A nanobody against a DUF424 protein

The target was a DUF424 domain-containing protein from the archaeal phylum Nitrososphaerota, or possibly one domain of it. Its site was a largely hydrophobic surface of strands, with adjoining loops and a helix.

Target sequence: MYAARTTQYQGSLMIDICDLELIGSKLEQDSLAIDLTEAYFKQEVITQEQAGELLKKCAIANLVGDKIVGQALSMKMAKEVSVKRISGVPFLMIFKFQQK

Starting nanobody: EVQLVESGGGLVQPGGSLRLSCAASGFFYISLGDYWVRQAPGKGLEWVSEIRLISGEIKYPDSVKGRFTISRDNAKNTLYLQMNSLRPEDTAVYYCAKRVRLVFLGIKDYRGQGTLVTVSS

All structures and effects on binding described here were computed, not measured. Residues are numbered sequentially along each chain, not by an antibody scheme.

At the start, the binder's CDR1 and CDR2 lay against target Tyr9, Ile60 and Phe95, while CDR3 reached target Asp16 and the helical Tyr40 and Phe41. Each design was made from, and compared with, the best so far, called the incumbent.

The first replacement, I54L in CDR2, changed an isoleucine that touched target Tyr9, Ser12, Ile60 and Phe95. Predicted affinity rose, and the design became the incumbent. Leucine gave up Tyr9 and Ser12 but packed against target Gln98, keeping an existing backbone hydrogen bond to it. The different branching probably fitted better.

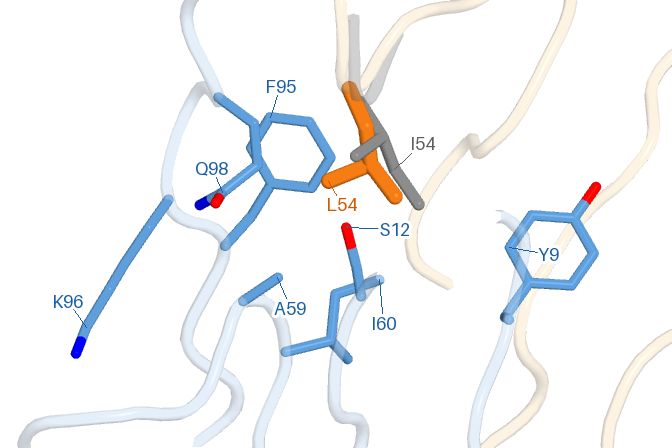
I54L, with the old side chain gray, the new one orange, and target residues, including Ile60, Phe95 and Gln98, blue. Each close-up shows one of several predicted models, with close polar atoms joined by dashes; the text counts only contacts that most of the models share.

F28L altered a CDR1 ring resting on target Leu32, Lys84, Ile86 and Phe91. Predicted affinity hardly moved, so the incumbent stayed. Leucine retained Ile86 and Phe91, while binder Phe27 took up target Leu32, perhaps compensating.

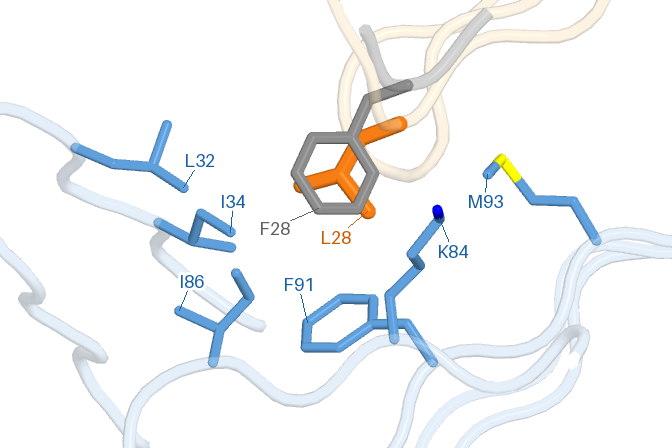
F28L beside target Leu32, Lys84, Ile86 and Phe91.

Next in CDR1, Y29H replaced a tyrosine that only grazed target Met93. Predicted affinity fell sharply, and the binder could not be placed with confidence. So slight a contact did not explain the loss.

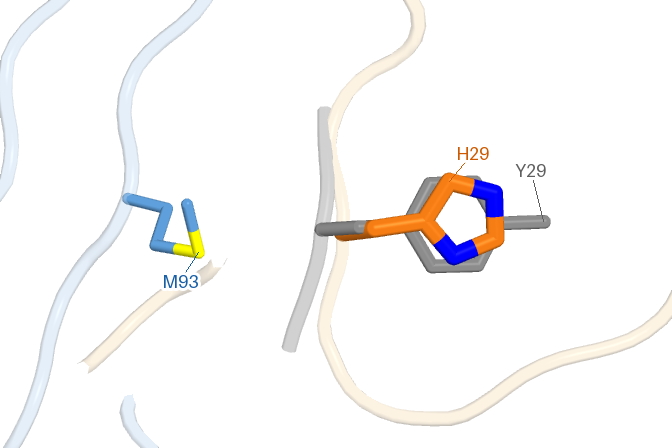
Y29H beside target Met93.

I30V/S31V/G106M spanned CDR1 and CDR3. The isoleucine had lain against target Ile60, Met93 and Phe95, while the serine brushed Phe95 and the glycine Tyr40. A large fall in predicted affinity followed, with no reliable model of the complex. Lost packing or added bulk could have been responsible, but the replacements were not separated.

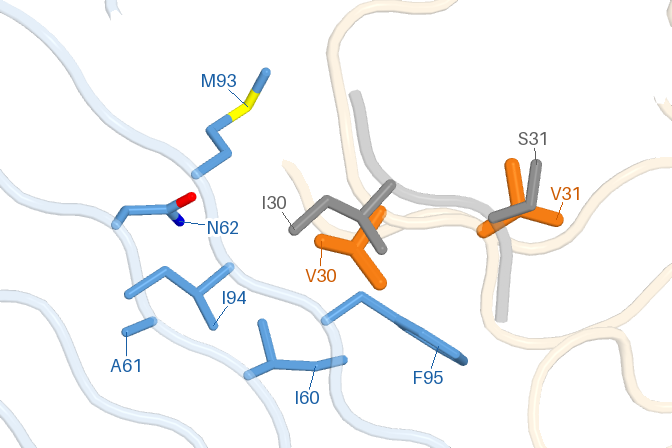
I30V/S31V, overlaid on the incumbent's pose, near target Ile60, Met93 and Phe95.

In CDR3, I107L exchanged an isoleucine touching target Tyr9 and Met14 for its isomer. Predicted affinity fell, and the pose became uncertain. This position may have depended on shape as well as hydrophobicity.

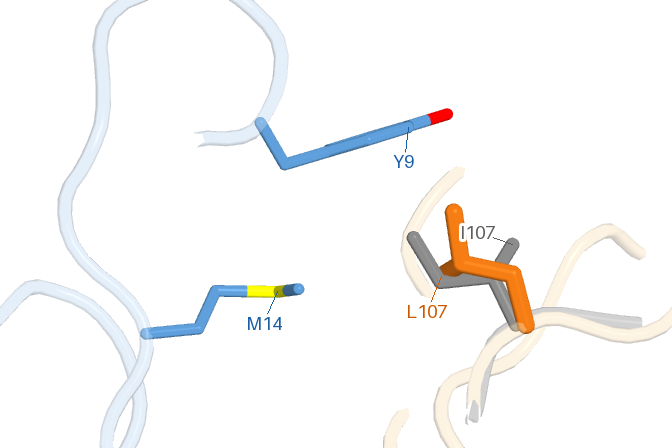
I107L with target Tyr9 and Met14.

S55K put a charge in place of a CDR2 serine that skimmed target Phe97 and Gln98. With predicted affinity about level, it was not kept. Lysine made only glancing contact with target Gln10, Gln98 and Lys100, suggesting a peripheral position.

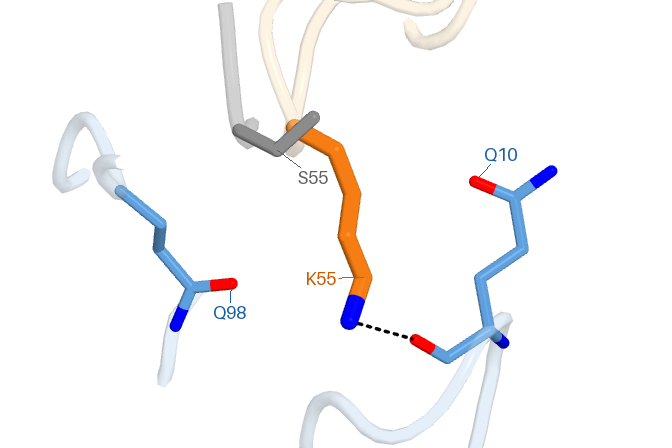
S55K near target Gln10 and Gln98.

I30V/R52P/F104L altered all three loops. Binder Ile30 had contacted target Ile60, Met93 and Phe95; binder Arg52 had just reached target Gln10; and binder Phe104 had sat among target Ile34, Leu36, Phe41 and Phe91. Predicted affinity fell steeply, leaving no dependable pose. Smaller hydrophobic groups or a proline-constrained backbone were plausible causes, though no single replacement could be blamed.

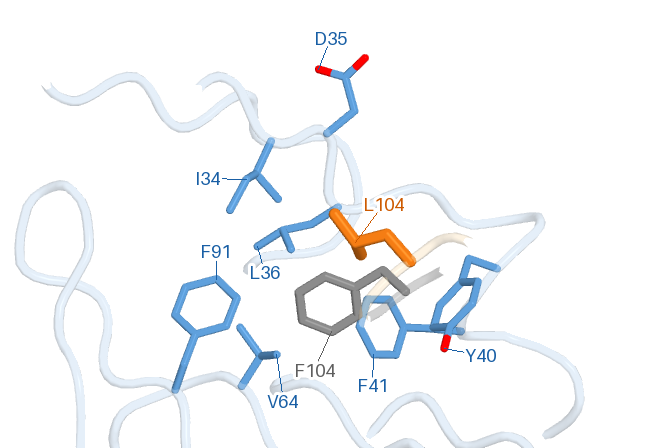
F104L among target Ile34, Leu36, Phe41 and Phe91.

L53H changed a CDR2 leucine lying loosely against target Phe95 and Phe97. Predicted affinity was essentially unchanged, and the incumbent stood. Histidine packed against Phe95, apparently for little net benefit.

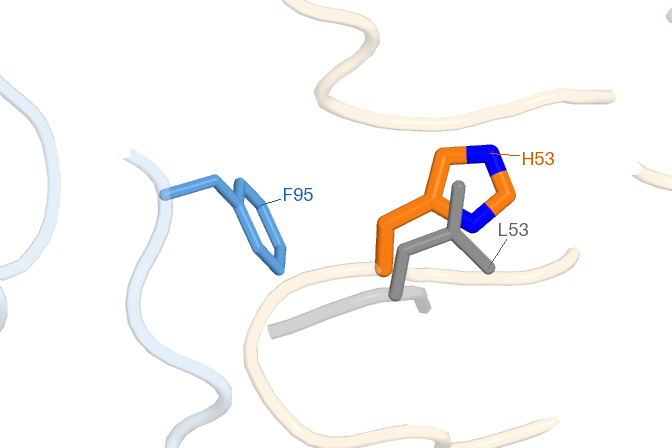
L53H beside target Phe95.

L54Y introduced a ring where the binder's leucine met target Ile60, Phe95 and Gln98. The result was a steep fall in predicted affinity and no trustworthy placement. A space that accommodated isoleucine and leucine was probably too tight for tyrosine.

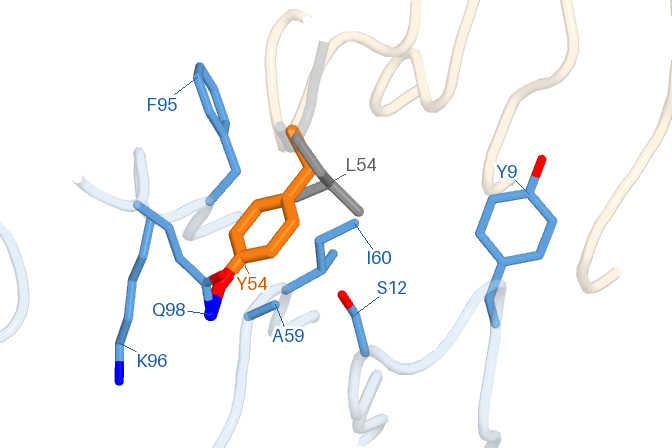
L54Y with target Ile60, Phe95 and Gln98.

Y29F/L54I removed the hydroxyl from the tyrosine near target Met93 and restored isoleucine in place of the leucine touching Ile60, Phe95 and Gln98. Predicted affinity fell, and the pose was unresolved. This agreed with the earlier preference for leucine, although Y29F may also have contributed.

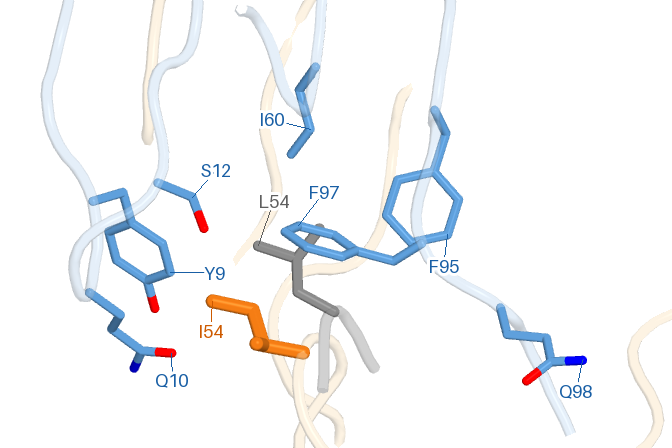
L54I among target Tyr9, Ser12, Ile60 and Phe95.

In CDR3, R101F/L105A replaced an arginine that touched target Met14 and formed a salt bridge with Asp16, along with a leucine that grazed target Tyr40. Predicted affinity rose, and both replacements were carried forward. Phenylalanine lay against target Met14, Asp16, Ile60 and Asn62, while alanine remained marginal. Broader packing may have outweighed the salt bridge, whose partners must shed water to pair, but neither replacement was tested alone.

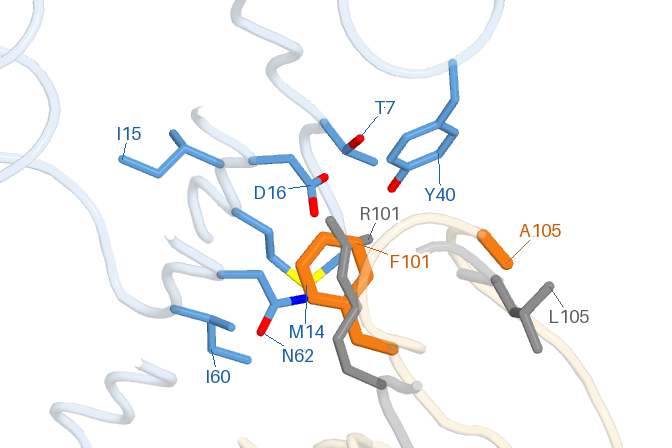
R101F/L105A with target Met14, Asp16, Tyr40, Ile60 and Asn62.

V103P changed a CDR3 valine seated on target Asn62, Phe91 and Met93. A rise in predicted affinity made this the incumbent. Proline kept the same partners, and neighbouring binder Phe104 gained packing and a backbone hydrogen bond to target Asp16, though some contacts elsewhere were lost. Proline restricts backbone rotation and probably held the loop in a favorable shape.

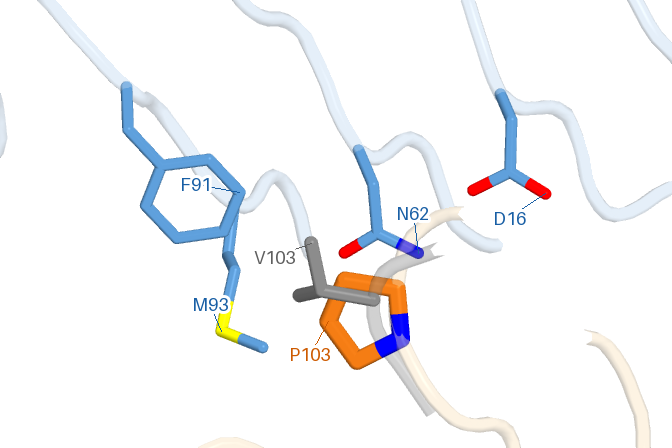
V103P with target Asp16, Asn62, Phe91 and Met93.

L32F enlarged the binder's CDR1 leucine that touched target Tyr9 and Met14. Predicted affinity fell a long way, and no clear pose emerged. The ring may have lacked room among its existing neighbours.

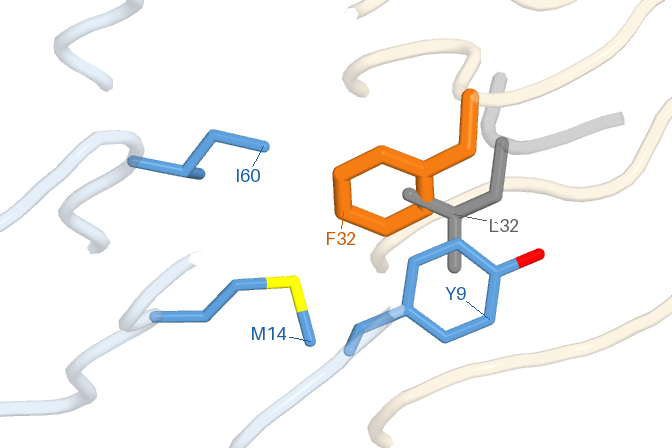
L32F near target Tyr9, Met14 and Ile60.

S55W replaced the CDR2 serine, which by then had no consistent target contact. Predicted affinity fell heavily. Tryptophan only brushed target Gln10 and Ser12, while binder Phe28 lost target Ile34 and binder Leu54 regained target Phe95. These shifts explained little, though a rigid ring may have been harder to accommodate than flexible lysine.

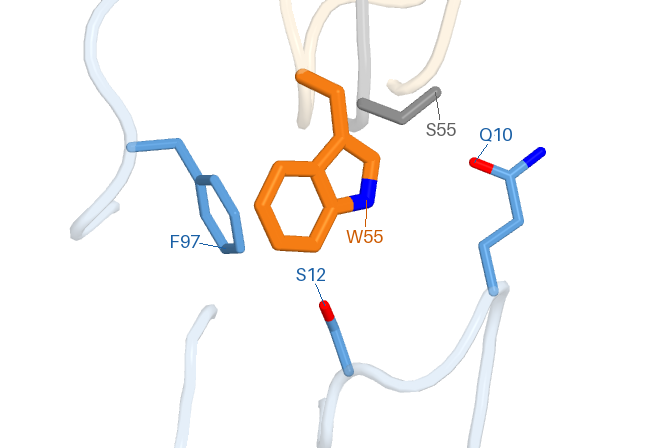
S55W near target Gln10, Ser12 and Phe97.

L32F/G33L changed both the CDR1 leucine on target Tyr9 and Met14 and the adjacent glycine, which had no regular target partner. The fall in predicted affinity was large, and the complex could not be modelled reliably. Leucine next door apparently did not help the ring fit.

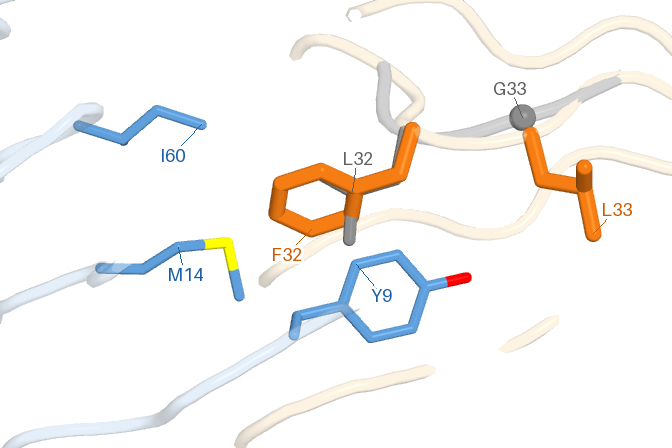
L32F/G33L, overlaid on the incumbent's pose, near target Tyr9, Met14 and Ile60.

L32F/G33L/R52N combined the same pair with replacement of the CDR2 arginine, which now lay against target Gln10. Predicted affinity rose, and all three were kept. Binder Phe32 touched target Tyr9, Met14 and Ile60, the new leucine grazed Tyr9, and the asparagine hydrogen-bonded to Gln10. Binder Leu53 gained a backbone hydrogen bond to target Gln98, while binder Ile30 lost target Ile60 and Met93. Only R52N distinguished this design from the preceding one, so it made the difference in this setting, perhaps by freeing room for the larger CDR1 residues. Its effect alone was unknown.

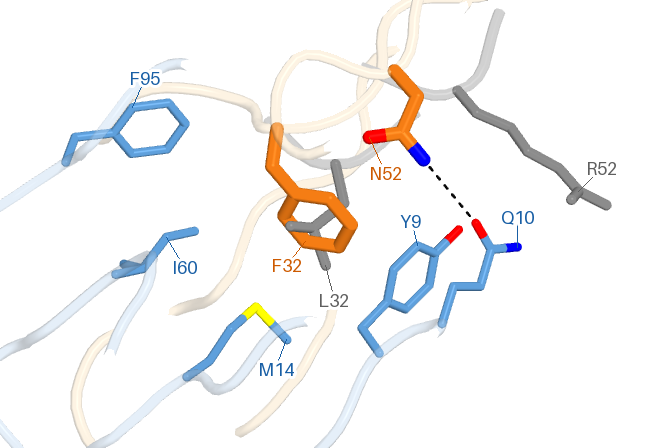
L32F/R52N with target Tyr9, Gln10, Met14 and Ile60.

This last design was the best overall, carrying L32F/G33L/R52N/I54L/R101F/V103P/L105A. Its predicted affinity had risen far above that of the start, and its interface was modelled with moderate confidence.

Final nanobody: EVQLVESGGGLVQPGGSLRLSCAASGFFYISFLDYWVRQAPGKGLEWVSEINLLSGEIKYPDSVKGRFTISRDNAKNTLYLQMNSLRPEDTAVYYCAKRVFLPFAGIKDYRGQGTLVTVSS

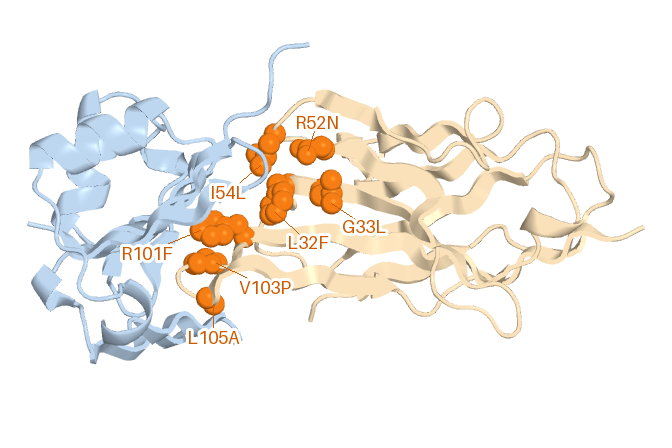
The final complex, with the target pale blue, the binder pale orange, and side chains that differ from the start as orange spheres.

Against this target, the predictions favored closely fitted hydrophobic side chains supported by a few hydrogen bonds. In the binder's CDR3, that meant Phe104 among target Ile34, Leu36, Tyr40, Phe41 and Val64, with proline before it and its backbone bonded to target Asp16. Binder Phe101, introduced with Ala105, covered target Met14 and Ile60 without needing a salt bridge. In CDR2, leucine was preferred at position 54. In CDR1, Phe32 against target Tyr9 was favored only in the design that also had binder Leu33 and the short, polar Asn52.

The predictions tolerated leucine at binder position 28, histidine at 53 and lysine at 55, without gain. They disfavored tyrosine at 54, tryptophan at 55, histidine at 29, leucine at 107, and phenylalanine at 32 while arginine remained at 52. Shrinking binder Ile30 or Phe104 also looked unpromising, although that evidence came only from combined replacements.